The target is a PilZ domain-containing protein from Reinekea.

Target sequence: MDDDQRQHPRTPIKMIVQMTLDQGQGLRVETRDISNGGIGIHRPTTPVTDWCVGMKVQAKIVGLPIEGPELTLSVVNISAARIGLKIL

Starting nanobody (VHH), numbered sequentially along the chain: QVQLQESGGGLVQAGGSLRLSCTVSGRIYSNGILGWFRQAAGKGREFVAAMSWSGGNTYHTDSVKGRFTISKDSAKNTMYLQMNSLKPEDTAVYYCAHGVILGARKGIFLYLNWGQGTQVTVSS

Backbone model:
Amino acid sequence: MDDDQRQHPRTPIKMIVQMTLDQGQGLRVETRDISNGGIGIHRPTTPVTDWCVGMKVQAKIVGLPIEGPELTLSVVNISAARIGLKIL
Amino acid sequence: QVQLQESGGGLVQAGGSLRLSCTVSGRIYSNGILGWFRQAAGKGREFVAAMSWSGGNTYHTDSVKGRFTISKDSAKNTMYLQMNSLKPEDTAVYYCAHGVILGARKGIFLYLNWGQGTQVTVSS
């Protein structure tokens, strides 16, 4: 049970996130939901990295009319279909 | 999808007042943010004010604090910007925007939809 996710309602929303991993590897993923302090992504079916809790990534939401903020995210939960990310 | 329409712009003397409206068609997210931005000729778009749709939190840039007030009418799905003590420096196209809150404590918002803008001209 993720107490931070329960305090802030999740909004189902589909956006494209450009992520940069620690080794500089780029990854585009699709959001499943957004909350105050958190982003949920659909877990990629073809893994390009081993996801683990505490893992940090850089991210930018792309395809917006006005460029979105640069974000640092930390993995806080992992499931079969979803990866939960906390906005640091 | 959410669509936004601004109204209430116009020409006003310095020291005067205007009230801008932003009517939202479609569903405003429960974790939603509505904001006002402005763009003066030859300059970038700058943040003016915003409010959380559900929580009543408001945010203002320093240059408008005490002069501009953001409010809403939930029954009409409408956000307002009451602009008092207007100065020539407030002349700009004013845009409303709708989005989601990413980090309320840090003021991190993500704006997804934008209106067409309404011109405000403040004469000296």

All structures and binding effects described here are computed rather than measured.

## Design 1: Y111S

Y111S ranks worse than the starting nanobody, which remains the incumbent. The binder's Y111, in CDR3, only grazes target L64, and the serine variant cannot be placed on the target with confidence. So light a contact does not explain the result. The aromatic ring may instead help support the shape of CDR3.

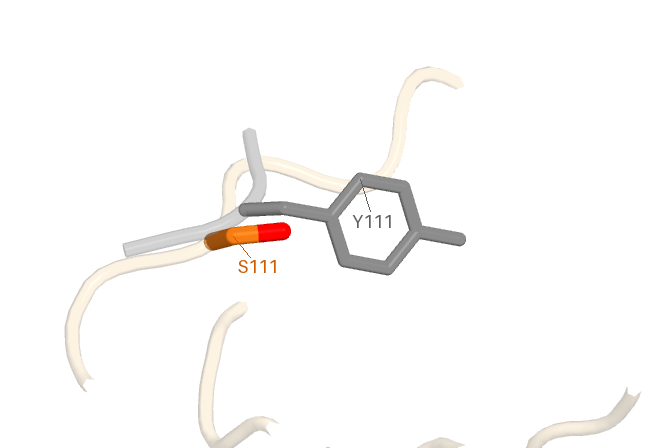
Y111S is shown with the old side chain gray and the new one orange; target residues, blue in the close-ups, are too distant to be drawn here. Throughout, dashed lines are the polar contacts of just the one model drawn; the text follows the consensus of the predictions, so the two can differ.

## Design 2: L102S/L112W

L102S/L112W is predicted to destabilize the complex severely. In the incumbent's CDR3, L102 packs against target I34 and I87 and forms a backbone-to-backbone hydrogen bond with target G37, while L112 brushes target I13, M15, L64 and P65. Serine removes most of a hydrophobic contact surface, and tryptophan adds bulk near several target side chains. Either could be responsible, and the variant has no reliable pose to tell them apart.

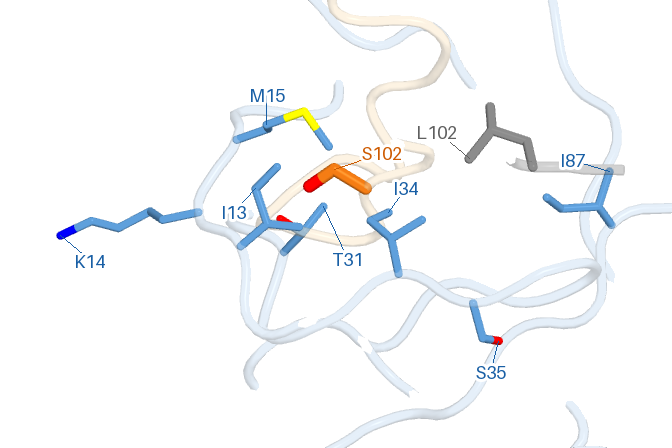
L102S is laid onto the earlier design's pose, with target residues including I34, S35 and I87.

## Design 3: F109W

With F109W, predicted affinity decreases. The binder's F109 sits in CDR3 at the margin of the interface, just reaching target P69. Tryptophan keeps the aromatic character, yet the binding mode becomes uncertain. The larger ring may fit the loop less well, although the contacts offer no clear explanation.

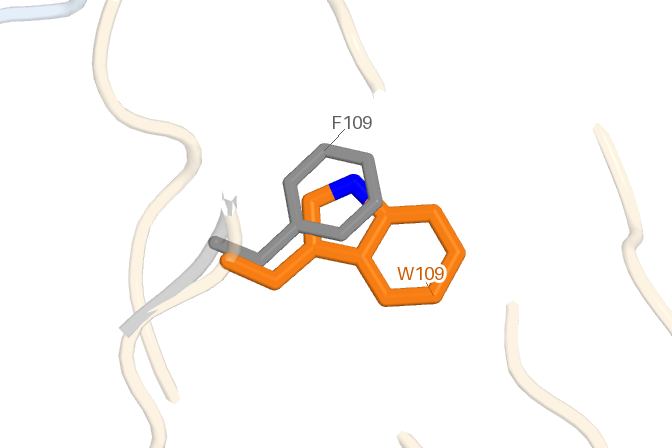
F109W is shown with no target residue near enough to be drawn.

## Design 4: A104S/Y111H

A104S/Y111H brings a large predicted loss. The binder's A104, in CDR3, hydrogen-bonds through its backbone to target N36, a bond that serine could in principle keep. Histidine puts a smaller, more polar ring where Y111 skims target L64. No dependable pose emerges, so the fate of these contacts and the share of each change are unknown.

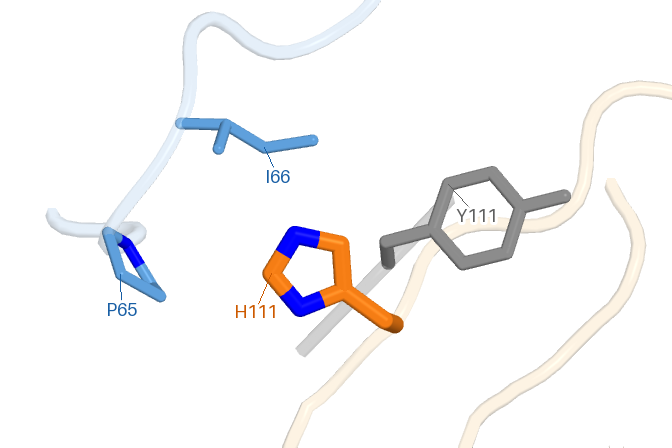
Y111H is shown with target P65 and I66.

## Design 5: I101F/Y111V

I101F/Y111V ranks far worse than the incumbent. The binder's I101, in CDR3, lies lightly against target I34, S35 and N36, and Y111 has only its marginal contact with target L64. Both replacements are hydrophobic, but one adds a ring and the other removes one. The resulting complex is poorly defined, which suggests that shape matters in this loop even where contact is slight.

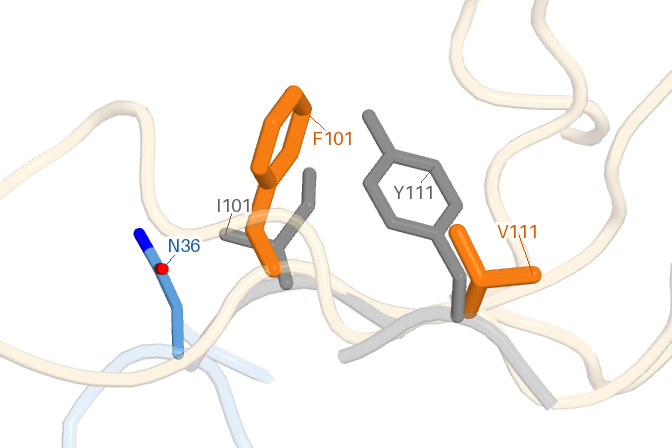
I101F and Y111V are shown with target N36.

## Design 6: K106R/L110R

K106R/L110R is predicted to diminish binding sharply, and it yields no trustworthy pose. In the incumbent's CDR3, K106 hydrogen-bonds to the backbone of target L88, and L110 packs against target M15, I61 and L64. Arginine retains the charge and hydrogen-bond donors at 106, but at 110 it brings a charge to a hydrophobic patch. That makes L110R the likelier cause, though it is not tested alone.

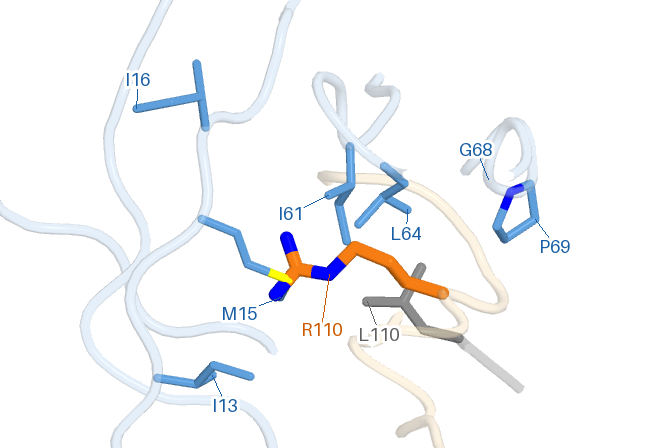
L110R is laid onto the earlier design's pose, with target residues including M15, I61, L64 and P69.

## Design 7: A104R/I108T/Y111W

Predicted affinity decreases with A104R/I108T/Y111W. Arginine adds a long, charged side chain where the binder's backbone bonds to target N36. Threonine makes CDR3 position 108 smaller and more polar where isoleucine rests on target P69, and tryptophan enlarges the ring near target L64. With the variant's placement in doubt, none of the three can be singled out.

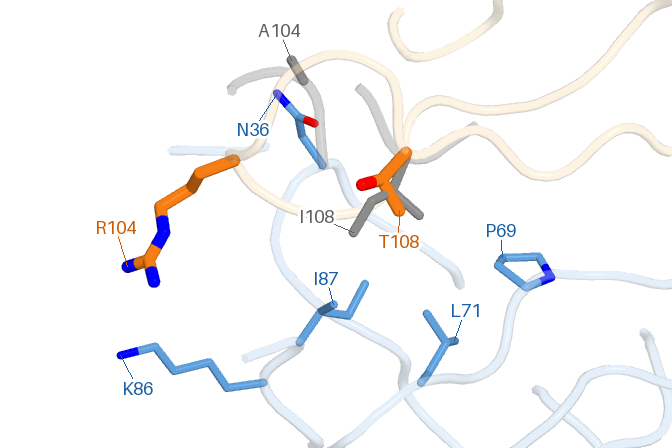
I108T and A104R are shown with target residues including N36, P69, L71 and I87.

## Design 8: L102Y

L102Y alone is predicted to destabilize the complex strongly. The binder's leucine lies against the strand residues I34 and I87 of the target, with its backbone bonded to target G37. The tyrosine variant finds no convincing pose. A plausible reading is that this site suits leucine's size and shape and cannot accommodate a rigid ring with a polar tip.

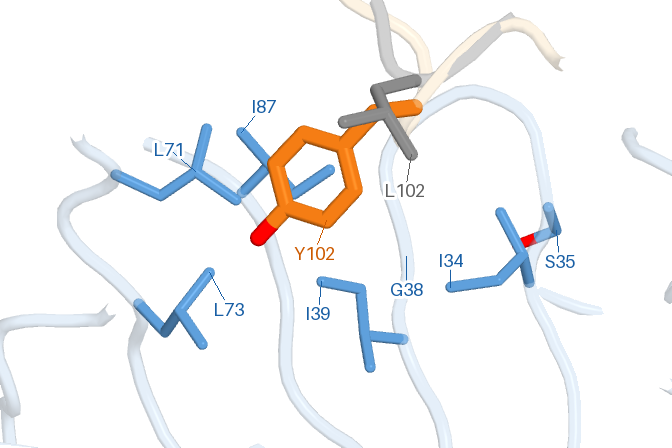
L102Y is laid onto the earlier design's pose, with target residues including I34, L71, L73 and I87.

## Design 9: S30M

S30M ranks about the same as the incumbent and is not carried forward. The binder's S30, in CDR1, makes only glancing contact with target T11, and methionine forms no persistent contact with the target. The added hydrophobic length appears to find nothing to pack against, while the serine's contact seems dispensable.

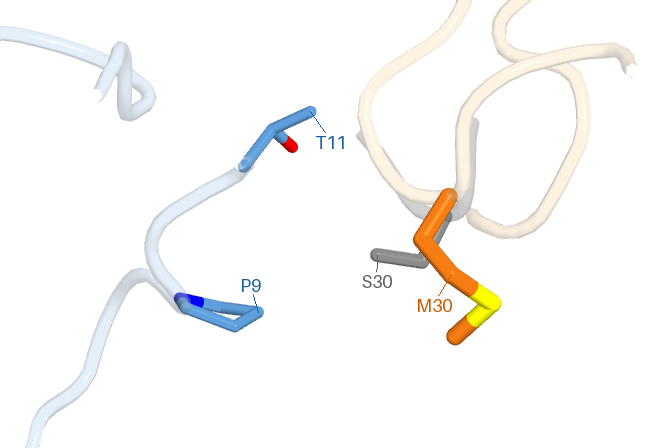
S30M is shown with target P9 and T11.

## Design 10: S30H/L102S

For S30H/L102S, the predicted loss is large and the pose unresolved. Histidine replaces the binder's serine near target T11, and serine replaces the leucine that packs on target I34 and I87. Position 30 tolerates methionine, whereas L102S also appears in the heavy loss of design 2. Suspicion therefore falls on the missing leucine, although histidine may contribute.

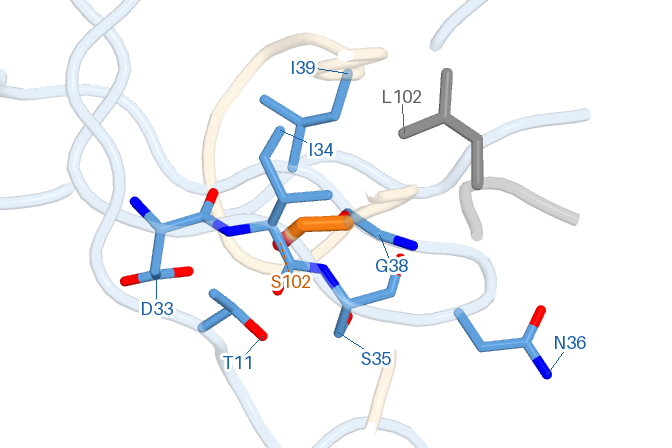
L102S is laid onto the earlier design's pose, with target residues including I34, S35, N36 and G38.

## Design 11: Y29T/I101V

Y29T/I101V is predicted to diminish binding. The binder's Y29, in CDR1, packs on target T11 and I13, and threonine offers much less surface to that strand. Valine shortens position 101 beside target I34, S35 and N36. Reduced packing at either site could account for the result, but the variant's geometry is too uncertain to confirm it.

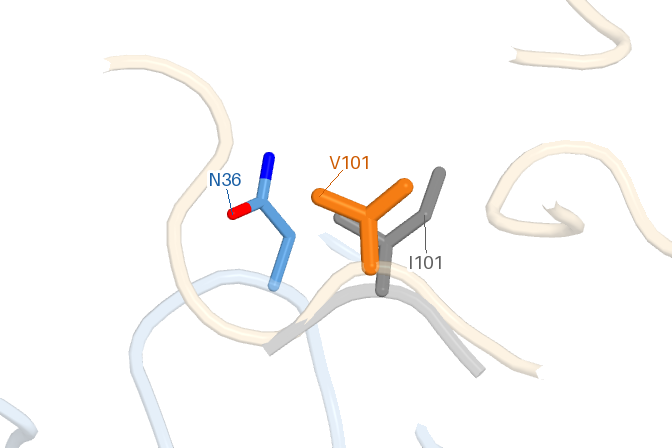
I101V is shown with target N36.

## Design 12: Y29R/L102M/L110F

Y29R/L102M/L110F ranks far worse. Three of the binder's packing residues change together: Y29 against target T11 and I13, L102 against target I34 and I87, and L110 against target M15, I61 and L64. Arginine introduces charge, methionine gives up leucine's branch, and phenylalanine adds bulk. No credible pose results, so it is unclear whether the two hydrophobic replacements would be tolerated separately.

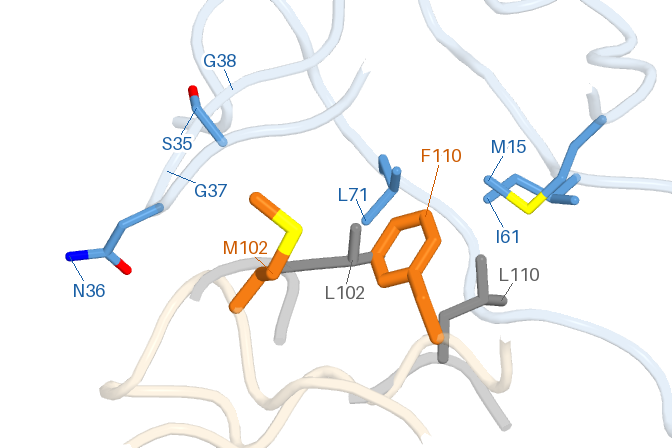
L102M and L110F are shown with target residues including M15, G37, I61 and L71.

## Design 13: L102K/G103T/L112Q

L102K/G103T/L112Q gives a predicted loss, with no well-determined binding mode. Lysine puts a charge where the binder's L102 meets target I34 and I87, and glutamine adds polarity where L112 skirts target I13, M15, L64 and P65. Threonine restricts the CDR3 backbone at G103, which lies close to target N36 and G37. Each is a plausible liability, and their effects cannot be separated.

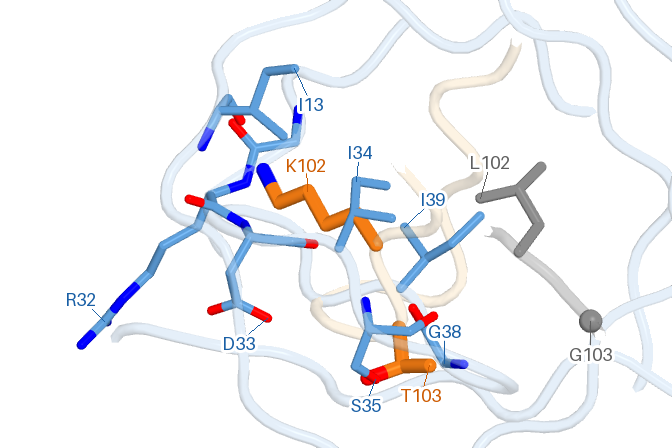
L102K and G103T are laid onto the earlier design's pose, with target residues including D33, I34, S35 and G38.

## Design 14: I101T/I108M

I101T/I108M is predicted to destabilize the complex, so the starting nanobody is still the incumbent. Threonine reduces the hydrophobic surface of binder position 101 near target I34, S35 and N36. Methionine replaces the branched isoleucine on target P69 with a more flexible chain. The modelled placement is unreliable, and these modest changes leave no obvious explanation.

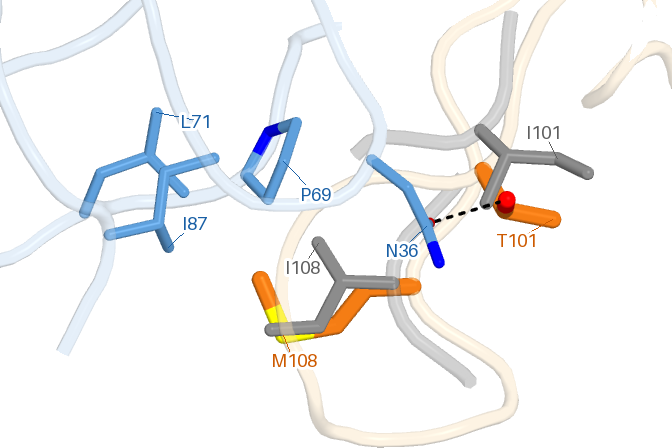
I108M and I101T are shown with target N36, P69, L71 and I87.

## Design 15: Y111W/L112I

Y111W/L112I ranks better and becomes the incumbent. The binder's W111 grazes target L64 just as tyrosine does. I112 keeps light contact with target I13, L64 and P65 but no longer reaches M15. These contacts do not explain the improvement, which may come from a better-supported CDR3 conformation, and neither change can take the credit alone. Y111W is also part of design 7, so a change found in a losing combination can still belong to a winning one.

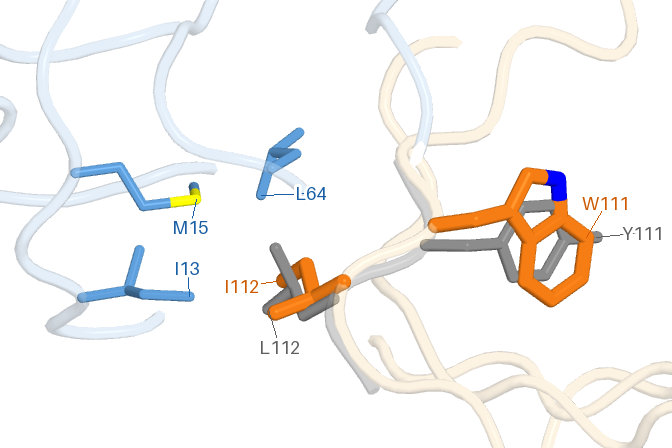
L112I and Y111W are shown with target I13, M15 and L64.

## Design 16: Y29I/I101S/F109Y

Against the new incumbent, Y29I/I101S/F109Y decreases predicted affinity. The binder's I29 still packs on target T11 but loses I13. S101 brushes target N36 and no longer S35, while Y109 stays at the edge of target P69.

Elsewhere, binder N31 gains packing on target N36, and binder F37 on target I66. However, the backbone hydrogen bonds from binder L102 to target G37 and from binder A104 to target N36 both disappear. The new packing apparently fails to compensate for the lost bonds and the lost I13 contact, though which change displaces the loop is unknown.

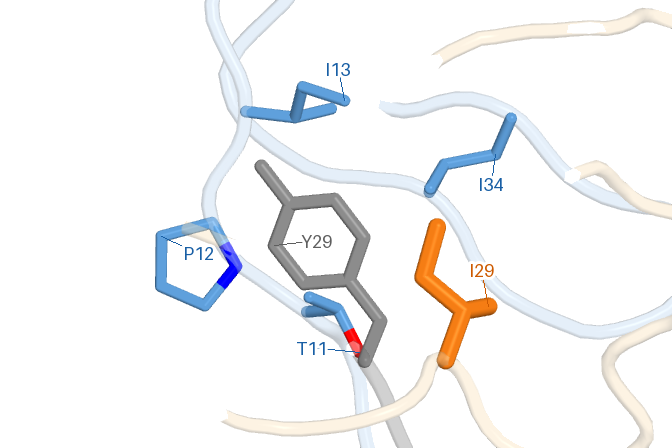
Y29I is shown with target T11, P12, I13 and I34.

## Design 17: V100L

V100L is predicted to boost binding greatly and becomes the incumbent, keeping Y111W/L112I. The binder's valine, in CDR3, packs only on target I34. Leucine retains that contact and also reaches target T11 and I13. Since this change is isolated, the gain belongs to position 100. The longer side chain probably fills space between these strand residues and buries more nonpolar surface.

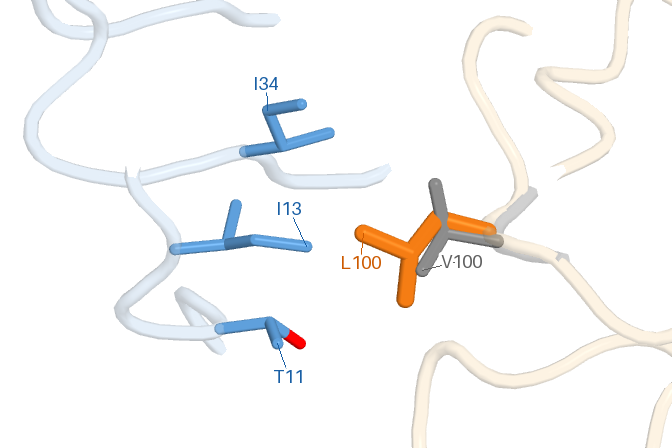
V100L is shown with target T11, I13 and I34.

## Design 18: L100I/I101L/L102V

With L100I/I101L/L102V, predicted affinity decreases steeply, and the incumbent stays. The binder's I100 still packs on target T11, I13 and I34. At 101, the incumbent's packing on target N36 fades to light contact with S35 and N36. V102 keeps target I87 but loses both the packing on L71 and the backbone bond to G37, while binder I112 gains packing on target M15.

The clearest damage is at 102, where valine may be too short to seat the loop, but the other changes could contribute. All three replacements are aliphatic, so hydrophobicity alone seems insufficient in this stretch.

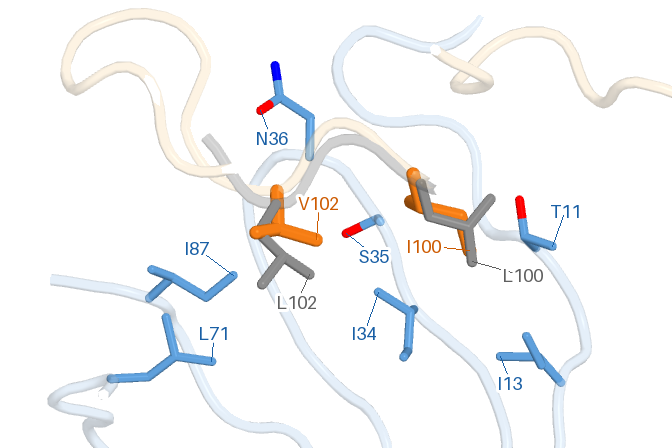
L102V and L100I are shown with target residues including T11, I13, I34, N36, L71 and I87.

## Design 19: K106Q/I108L/L110V

K106Q/I108L/L110V is predicted to stabilize the complex and becomes the incumbent. By this stage the binder's K106 only skims target L88, so glutamine gives up no hydrogen bond and lightly touches target I87 and L88. L108 preserves the packing on target P69. V110 keeps target I61 and trades L64 for M15.

Away from the changes, binder N31 gains a hydrogen bond to the backbone of target I34, binder L102 packs on I34 again, and framework F37 packs on target I66. The nanobody may be settling more closely onto the target, an effect that cannot be assigned to any one change.

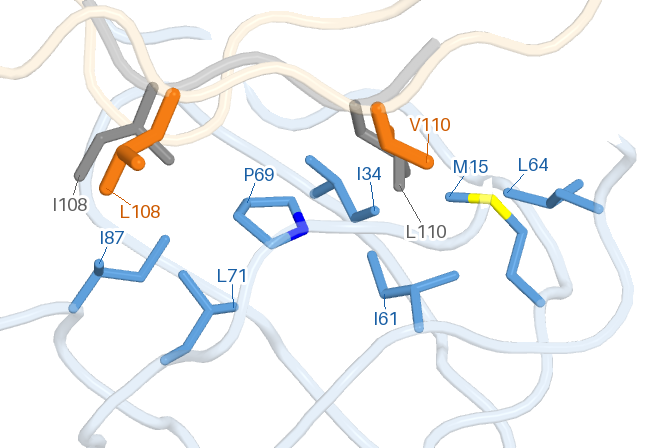
L110V and I108L are shown with target residues including M15, I61, L64 and P69.

## What the predictions favor

Design 19 is the best overall and ranks far better than the start, with a confidently predicted interface. It carries V100L/K106Q/I108L/L110V/Y111W/L112I.

Final sequence: QVQLQESGGGLVQAGGSLRLSCTVSGRIYSNGILGWFRQAAGKGREFVAAMSWSGGNTYHTDSVKGRFTISKDSAKNTMYLQMNSLKPEDTAVYYCAHGLILGARQGLFVWINWGQGTQVTVSS

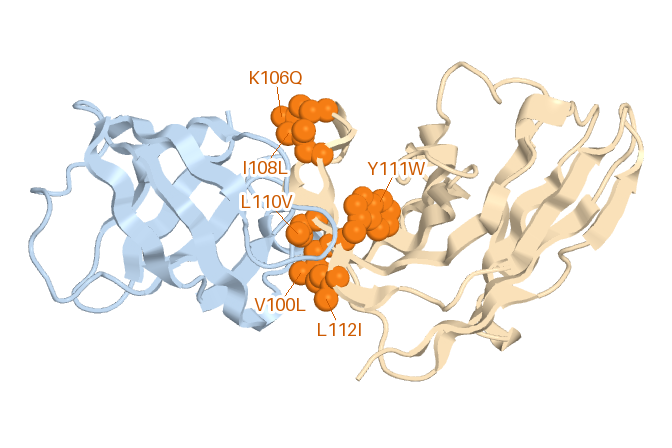
The final complex is shown with the target pale blue, the binder pale orange, and side chains that differ from the start as orange spheres.

The predictions favor a CDR3 that covers the target's hydrophobic surface with well-fitted aliphatic side chains. Leucine at binder position 100 has the clearest support, spanning target T11, I13 and I34. The binder's L102 is central, packing on target I34, I61, P69, L71 and I87, and every design that replaces it ranks worse. Beside these, binder I101 packs on target N36, and the backbones of binder L102 and A104 hydrogen-bond to target G37 and N36. The modelled interface favors preserving this whole stretch.

Further along the binder, L108 covers target P69, V110 meets target M15 and I61, and I112 also rests on M15. Branched hydrophobic residues suit these positions, and a large aromatic is favored at 111 despite its slight contact. Neutral glutamine is accommodated at 106. In CDR1, Y29 packs on target T11, and N31 hydrogen-bonds to T11 and the backbone of target I34. Framework W114 packs on target P65 and I66, with framework F37 also reaching I66.

The single changes argue against tyrosine at binder position 102, tryptophan at 109 and serine at 111, and show no benefit from methionine at 30. Less directly, the combined changes argue against charged or polar side chains at 102, 108, 110 and 112, against replacing Y29 or I101, and against anything that costs the backbone hydrogen bonds to target N36 and G37.